The target was an NlpC/P60 domain-containing protein from Mycobacteriaceae.

Target sequence: MKTAFGAAVLLAAALSVAPAHADPSVVPAARTRIGSPYRWGAAGPDAFDCSGLVVWAYAQIGVQLPHSSEALAVGGQPITRDELAPGDIVTFYPNATHAAIYSGDGMVIHASKPGQPVAEVPLDQAGPFHNARHYS

Starting antibody Fv, numbered sequentially along each chain: VH: QVQLVQSGAEVKKPGSSVKVSCKASGGTFSIYRVNWVRQAPGQGLEWMGGIEPLVDYANYAQKFQGRVTITADKSTSTAYMELSSLRSEDTAVYYCARPPSELTFYSFDMAVWGQGTTVTVSS VL: QSVLTQPPSASGTPGQRVTISCSGSSSFPEDRPINWYQQLPGTAPKLLIYDDDERPSGVPDRFSGSKSGTSASLAISGLQSEDEADYYCAAKLDDSSRPVFGGGIKLTVL

Computed backbone of the complex, before any changes:
């Protein structure tokens, strides 16, 4: 049985008022899922489809996003490929049918397809670039 | 509990348009997809399209592309479906539906349904 | 050709077990999750099974789903007169949340 969604746990952690200078980020969360199996319709914690990984990672920092790569490609702030920063969302293919999390240094973390576990790969190996979006 | 309440029945003439509303209550509206499904008398369920209100993204079944417009008003927690150039074949019950509040469900897992809106197109 | 095909009708007697089917076309990907919807006469559809075999809260365990290859089945054990309804399978064909419904099957309880 899949466990309940873990977003509430991360929200409590995000309320620390100590002089912490780093906010939780999407990339460390996504990296904890490398090796997880692909499953259509899944958004974690133990299996993912492409937009499900994005939704799960952002939920860990208290941000709720739609479970749809096409919707992800429209929301947030549009940015160019040269403006990508770790945590930004990259979408692929002309109809935005795939989504990944930019992890820095030209790499993305994604759940690509059945039979391929969540992996960190060069951006150009995840598919043909469509657009990039910044979500806070 | 989340509820979806739809606007009342409509009788329309061929060539006109209809706009059906779907008001959500009991929870956050903007993060849940709202789907529109219709059912002609004696026929099966037919997905028309849906909207992701958070990002204002709508998509449609190919059959309805160009005739249907789906919108959402986050301030009133209401989705709308407008079907134009009505014909007698558009006589049907029109439903809105959305996923349950648990974020682990797939967005097409239509667990919460409106009561339906009957649209009759007759000359 | 329909992506999901269901026979138009089925019947059973109270107390029995019935199985109703949903077949994907030969081009239908075998890994797509299947949902089942129940529609009682004069009412909105109800999500009965999601993700092939999971039951939402409030759906009795006498309803069960299964899938093998491109074929999905809904089994109803302990059939009751109130189970007389139309049953639809549905699938998501891509990551863009565009579902497709089967044609539906009318279950009659005799």
């Amino acid at each position: 049985m899949k466990t309940a969604f873990g977003a509430a746990v991360l929200l409590a952690a995000a309320l620390s008022v100590a002089p912490a200078h780093a906010d939780p980020s999407v990339v460390p969360a996504a990296r904890t899922r490398i090796g997880s199996p692909y499953r259509w319709g899944a958004a974690g914690p133990d299996a993912f489809d492409c937009s499900g990984l994005v939704v799960w990672a952002y939920a860990q920092i208290g941000v709720q996003l739609p479970h749809s790569s096409e919707a992800l490609a429209v929301g947030g702030q549009p940015i160019t490929r040269d403006e990508l920063a770790p945590g930004d969302i990259v979408t692929f293919y002309p109809n935005a049918t795939h989504a990944a999390i930019y992890s820095g240094d030209g790499m993305v973390i994604h759940a690509s397809k059945p039979g391929q576990p969540v992996a960190e790969v060069p951006l150009d190996q995840a598919g043909p670039f469509h657009n990039a979006r910044h979500y806070s | 509990q989340v509820q979806l309440v739809q606007s009342g029945a409509e009788v329309k003439k061929p060539g006109s348009s209809v706009k059906v509303s779907c008001k959500a209550s009991g929870g956050t509206f903007s993060i849940y997809r709202v789907n529109w499904v219709r059912q002609a008398p004696g026929q099966g369920l037919e997905w028309m399209g849906g909207i992701e209100p958070l990002v204002d993204y709508a998509n449609y079944a190919q059959k309805f592309q160009g005739r249907v417009t789906i919108t959402a008003d986050k301030s009133t927690s209401t989705a709308y479906m407008e079907l134009s150039s009505l014909r007698s074949e558009d006589t049907a019950v029109y439903y809105c539906a959305r996923p349950p509040s648990e974020l682990t469900f797939y967005s097409f897992d239509m667990a919460v349904w409106g009561q339906g809106t009957t649209v009759t197109v007759s000359s | 050709q329909s992506v999901l095909t269901q026979p138009p009708s089925a019947s059973g007697t109270p107390g029995q077990r019935v199985t109703i089917s949903c077949s994907g076309s030969s081009s239908f990907p075998e890994d797509r999750p299947i949902n089942w919807y129940q529609q009682l006469p004069g009412t909105a559809p109800k999500l009965l099974i999601y993700d092939d075999d999971e039951r939402p809260s409030g759906v009795p365990d006498r309803f069960s789903g299964s899938k093998s290859g491109t074929s999905a089945s809904l089994a109803i054990s302990g059939l009751q007169s109130e189970d007389e309804a139309d049953y639809y399978c549905a699938a998501k064909l891509d990551d863009s949340s565009r579902p497709v419904f089967g044609g539906g099957i009318k279950l009659t309880v005799l």

All structures and binding effects were computed rather than measured.

For the first trial, H:Glu52Asp + L:Ser96Asn, predicted binding was higher, and the variant became the parent. (H: and L: mark the binder's heavy and light chains; target residues have no prefix.) In CDR-L3, serine had only rested against Glu70, whereas asparagine added hydrogen bonds to the side chains and backbone of Ser69 and Glu70. In CDR-H2, aspartate kept glutamate's contact with Ala71 and added Pro66. The amide plausibly suited this polar end of a target helix, although neither mutation was tested alone.

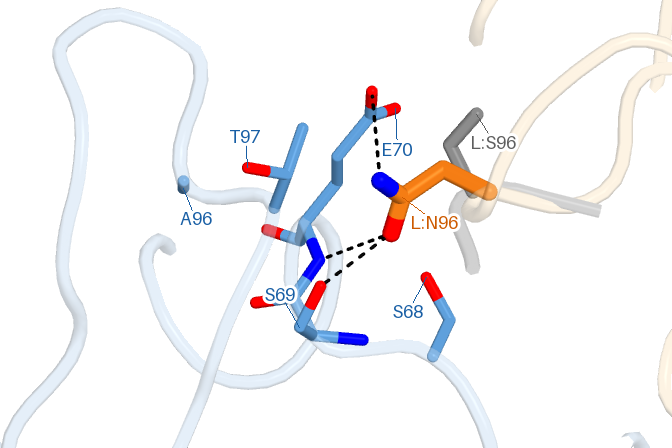
L:Ser96Asn beside Ser68, Ser69 and Glu70, with the old side chain gray, the new one orange and target residues blue. In every panel, a dashed line is a polar contact in that particular model; the text counts only contacts that most of the models share.

After H:Leu54Phe + L:Arg32Ser, the interface was predicted to be far less stable. The CDR-H2 leucine had grazed Gln64, Leu65 and Pro66, while the CDR-L1 arginine had lain against Trp40. The variant could not be placed reliably, so crowding by the ring and loss of tryptophan packing remained conjectures.

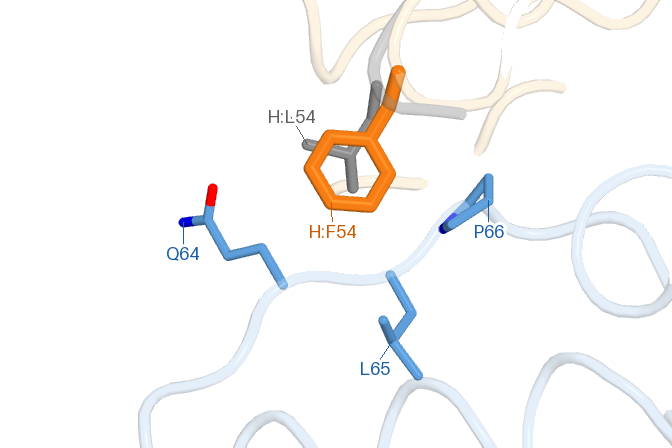
H:Leu54Phe beside Gln64, Leu65 and Pro66.

For H:Thr104Arg + H:Ala111Gly, both in CDR-H3, the computed verdict was favorable, and the pair was carried forward. Threonine had made no lasting contact, whereas the longer arginine just reached Gln64, against which H:Leu54 also settled. Neither residue at H:111 engaged the target. These small changes only partly explained the gain.

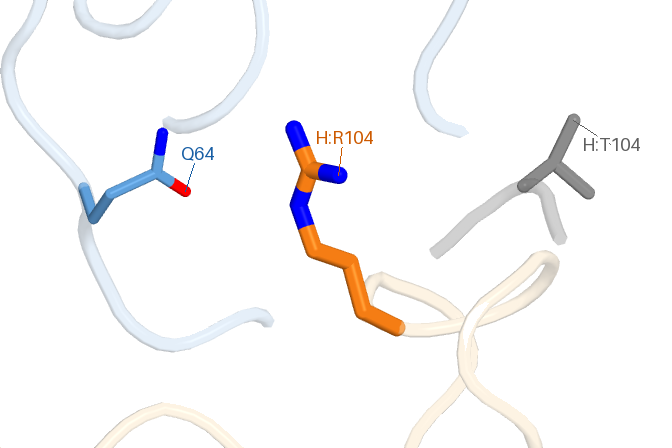
H:Thr104Arg near Gln64, with the old binder overlaid on the new pose.

With H:Ser107Pro, predicted binding rose, giving a new parent. Serine had skimmed His67, but the proline ring packed against it, and H:Arg104 now lay along Gln64 and hydrogen-bonded to it. Proline may have held CDR-H3 in a suitable shape, outweighing the contacts lost by H:Leu54 with Gln64 and Leu65 and by H:Tyr106 with Gly41.

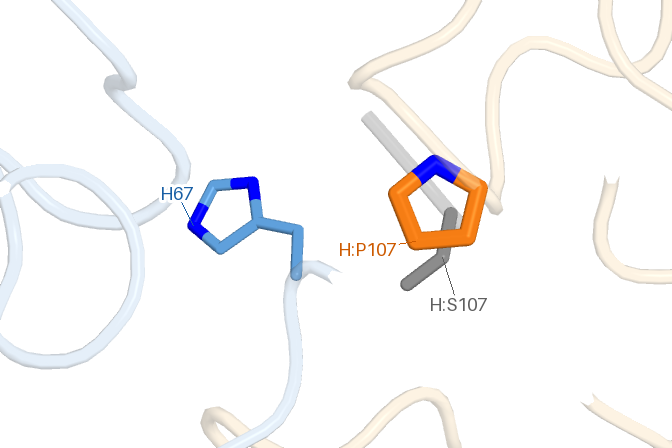
H:Ser107Pro beside His67.

The modelled interface after H:Val55Thr was less stable. Both side chains fitted against Pro66, Ala71 and Gly75, although elsewhere L:Asp95 lost contact with Trp40. Threonine resembles valine in shape but replaces a methyl with a hydroxyl, which was probably costly to bury against this largely nonpolar patch.

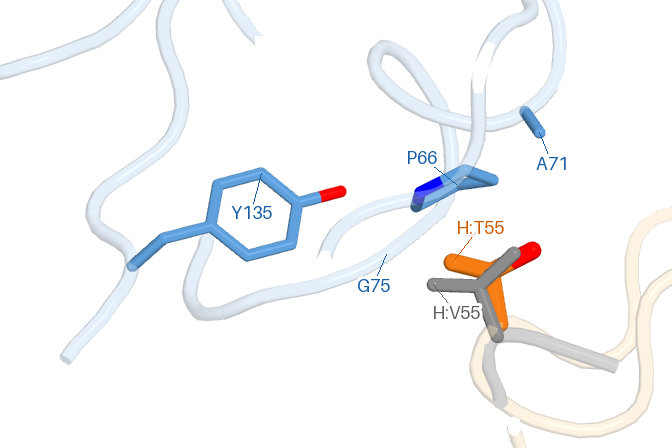
H:Val55Thr among Pro66, Ala71, Gly75 and Tyr135.

On H:Tyr57Arg + L:Ser97Gly, the predicted verdict was strongly unfavorable. The CDR-H2 tyrosine had hydrogen-bonded to Glu70 and covered Glu70, Ala71 and Val74, while the serine had only brushed His67. No dependable pose emerged. Arginine could in principle pair with Glu70, but perhaps could not replace a ring lying across the helix.

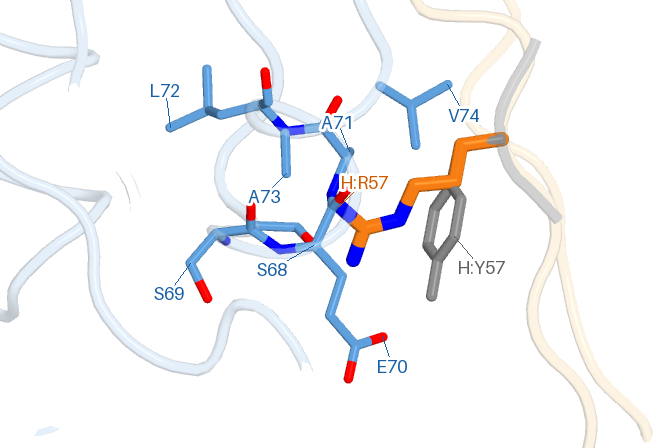
H:Tyr57Arg near Glu70, Ala71 and Val74, overlaid on the parent's pose.

For H:Arg104Pro + H:Pro107Tyr, computed binding was much lower. Proline at H:104 gave up the Gln64 contacts and scarcely reached the target's Val55, while tyrosine at H:107 met Gly41 and Ala42 instead of His67. The binder shifted, and H:Phe105 lost its packing with Ala59 and Gln64 and its backbone hydrogen bond to His67. Relocating a proline while adding a large ring probably reshaped the loop.

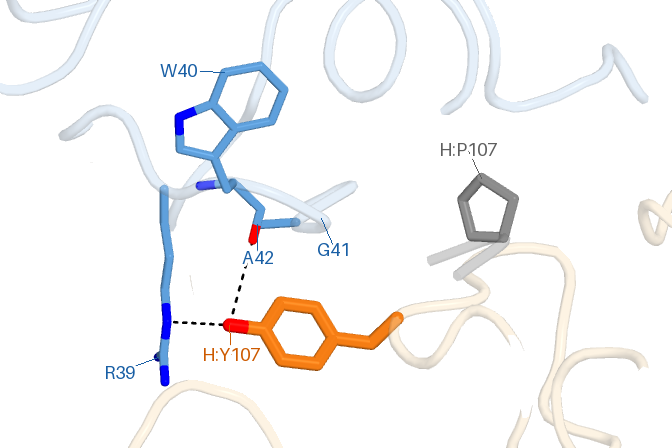
H:Pro107Tyr near Trp40, Gly41 and Ala42, with the old binder overlaid on the new pose.

Following H:Val55His + H:Phe105Met, the interface was expected to be far less stable. Valine had occupied the patch around Ala71, and phenylalanine had spanned the target's Val55, Ala59 and Gln64. A bulkier, polar histidine and a flexible methionine may each have fitted poorly, but without a trustworthy pose the cause stayed open.

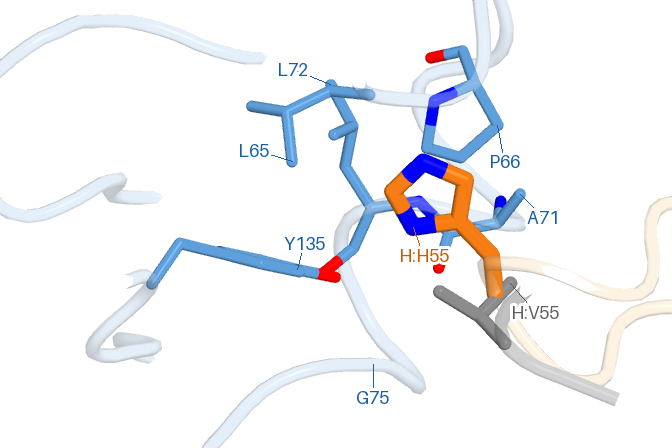
H:Val55His near Pro66, Ala71 and Gly75, overlaid on the parent's pose.

H:Asp52Glu + H:Arg104Thr, which restored two starting residues, drew a strongly unfavorable binding prediction. Glutamate touched both Pro66 and Ala71, where the parent's aspartate by now touched only Pro66. Threonine, however, let go of Gln64, and H:Tyr106 parted from Ala43. Those losses offered the readiest explanation, though a cost from the longer acid could not be excluded.

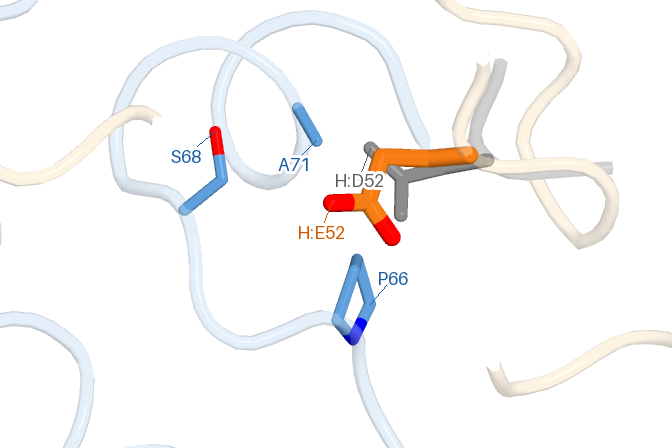
H:Asp52Glu beside Pro66, Ser68 and Ala71.

With H:Val55Pro + L:Pro33Leu, predicted binding fell sharply. Proline at H:55 kept Ala71 and Gly75 but lost Pro66, and the CDR-L1 leucine met Arg39 and Gly41 in place of Trp40. L:Asn96 also lost a hydrogen bond to Ser68. New ones formed from H:Asn59 to Glu70 and from H:Tyr106 to the Gly44 backbone, but apparently did not make up for the disturbed packing.

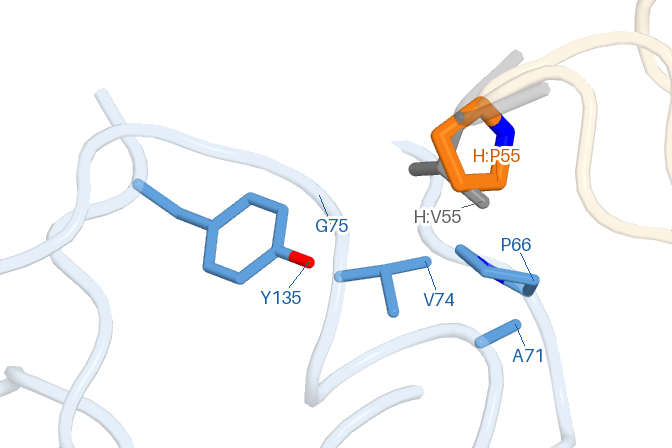
H:Val55Pro among Pro66, Ala71, Val74 and Gly75.

The computed interface after H:Arg104Asn was less stable. Arginine had both packed against Gln64 and hydrogen-bonded to it, whereas asparagine hardly reached it. This single mutation suggested that a polar group needed a long side chain to deliver it here, consistent with the failure of threonine and proline to engage Gln64.

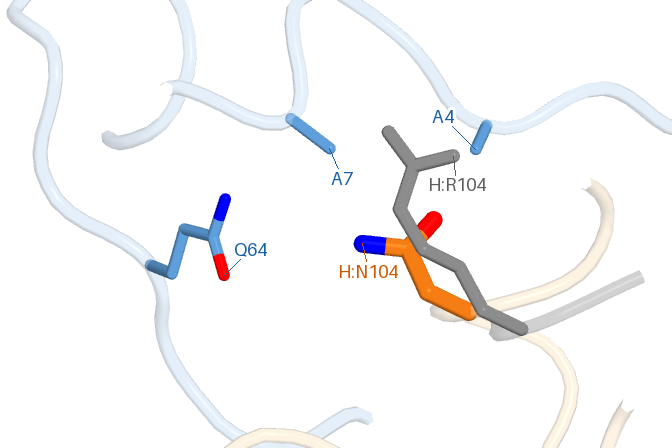
H:Arg104Asn with Gln64, Ala4 and Ala7.

For H:Val55Leu + L:Arg98Lys, the modelled verdict was strongly unfavorable. Leucine retained valine's partners and added Tyr135, but lysine lost the CDR-L3 arginine's salt bridge to Glu70, and H:Phe105 left Gln64. Preserving the charge had not preserved the ion pair, perhaps because lysine lacks arginine's reach and forked tip. Leucine's extra bulk may also have contributed.

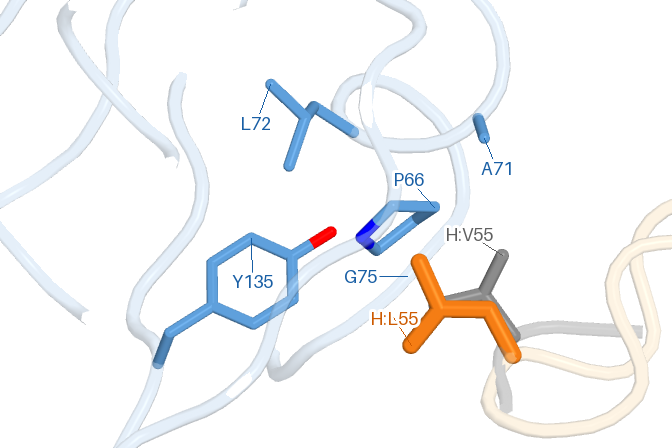
H:Val55Leu among Pro66, Ala71, Gly75 and Tyr135.

Binding was predicted to be lower for H:Tyr106Ile + L:Asn96Ser. Tyrosine had rested on Ala43, which isoleucine merely grazed. Serine still touched Glu70 but lacked asparagine's hydrogen bonds to Ser68, Ser69 and the Glu70 backbone. Either loss could have mattered, and renewed packing of H:Leu54 with Gln64 and Leu65 evidently did not compensate.

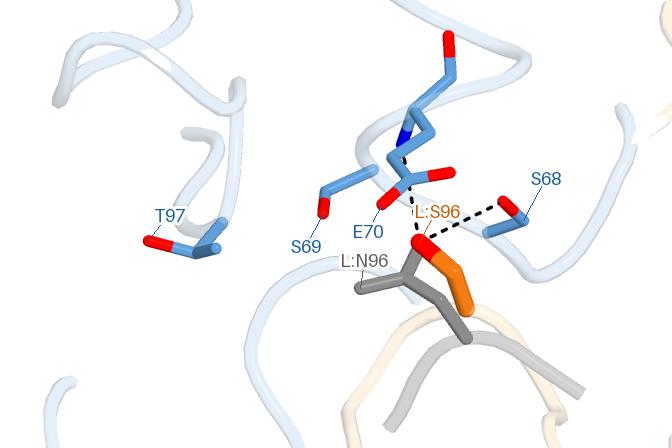
L:Asn96Ser beside Ser68, Ser69 and Glu70.

After H:Arg104Pro + L:Asn96Gly, the modelled interface was far less stable. Proline made no persistent contact, glycine only brushed Glu70, and H:Phe105 came away from Ala59 and Gln64. Neither replacement has a side chain capable of hydrogen bonding, so the pair probably loosened two polar anchors at once.

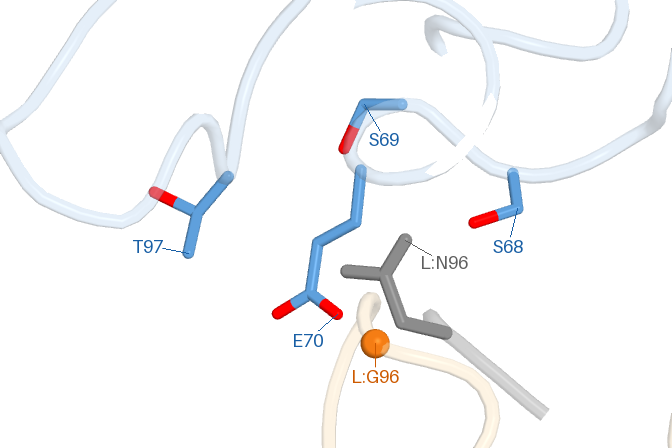
L:Asn96Gly beside Ser68, Ser69 and Glu70.

On H:Tyr106Gly, the computed verdict was strongly unfavorable. Packing against Ala43 gave way to glancing contacts with Gly41 and His67. The binder moved, separating H:Arg104 from Gln64 and H:Phe105 from the target's Val55. Tyrosine therefore seemed to brace its CDR-H3 neighbors, a role that flexible glycine could not fill and isoleucine may have filled only partly.

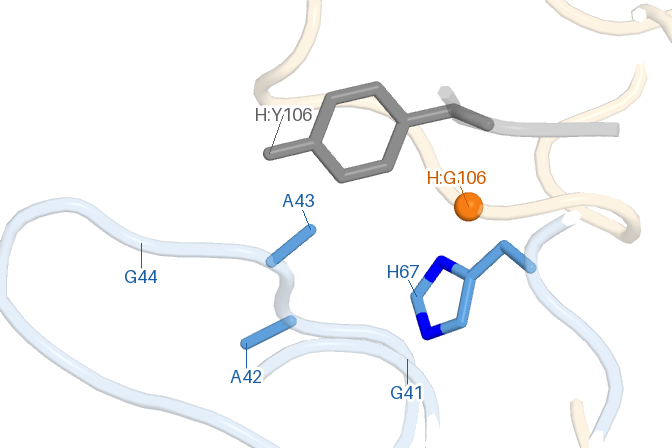
H:Tyr106Gly near Gly41, Ala43 and His67.

The best design was thus the parent established in the fourth trial, carrying H:Glu52Asp + H:Thr104Arg + H:Ser107Pro + H:Ala111Gly + L:Ser96Asn. It was predicted to bind far better than the starting antibody, with a confidently modelled interface.

Final sequence: VH: QVQLVQSGAEVKKPGSSVKVSCKASGGTFSIYRVNWVRQAPGQGLEWMGGIDPLVDYANYAQKFQGRVTITADKSTSTAYMELSSLRSEDTAVYYCARPPSELRFYPFDMGVWGQGTTVTVSS VL: QSVLTQPPSASGTPGQRVTISCSGSSSFPEDRPINWYQQLPGTAPKLLIYDDDERPSGVPDRFSGSKSGTSASLAISGLQSEDEADYYCAAKLDDNSRPVFGGGIKLTVL

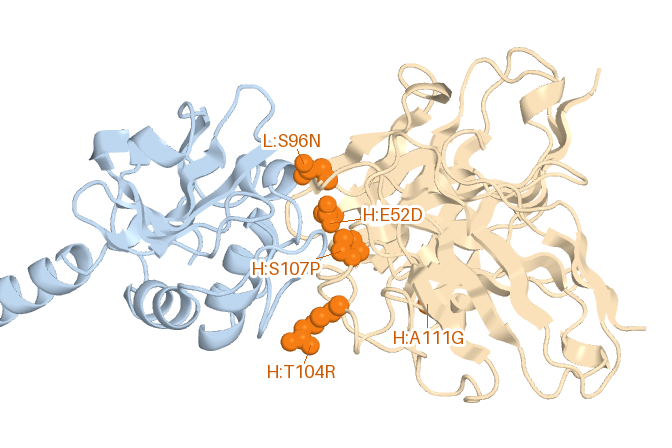
The whole final complex, with the target pale blue, the binder pale orange and side chains that differ from the start as orange spheres.

Overall, the predictions favored a well-braced CDR-H3, with a long hydrogen-bonding arginine at H:104 for Gln64, phenylalanine at H:105 against the helix bearing Ala59, tyrosine at H:106 on Ala43 and proline at H:107 on His67. In CDR-H2, they favored compact, nonpolar valine at H:55 against Pro66, Ala71 and Gly75. Around Glu70, the preferred set was tyrosine at H:57, asparagine at L:96 and arginine at L:98, while L:Asp31, L:Arg32 and L:Pro33 gathered around Trp40.

Single mutations supported the choices at H:55, H:104, H:106 and H:107. The others rested on paired mutations or contacts alone, and the separate value of H:Asp52 and H:Gly111 remained unknown. The predictions argued against adding polarity or bulk at H:55, shortening H:104 or L:96, removing the interface's aromatic rings, and assuming that lysine could stand in for arginine at a salt bridge.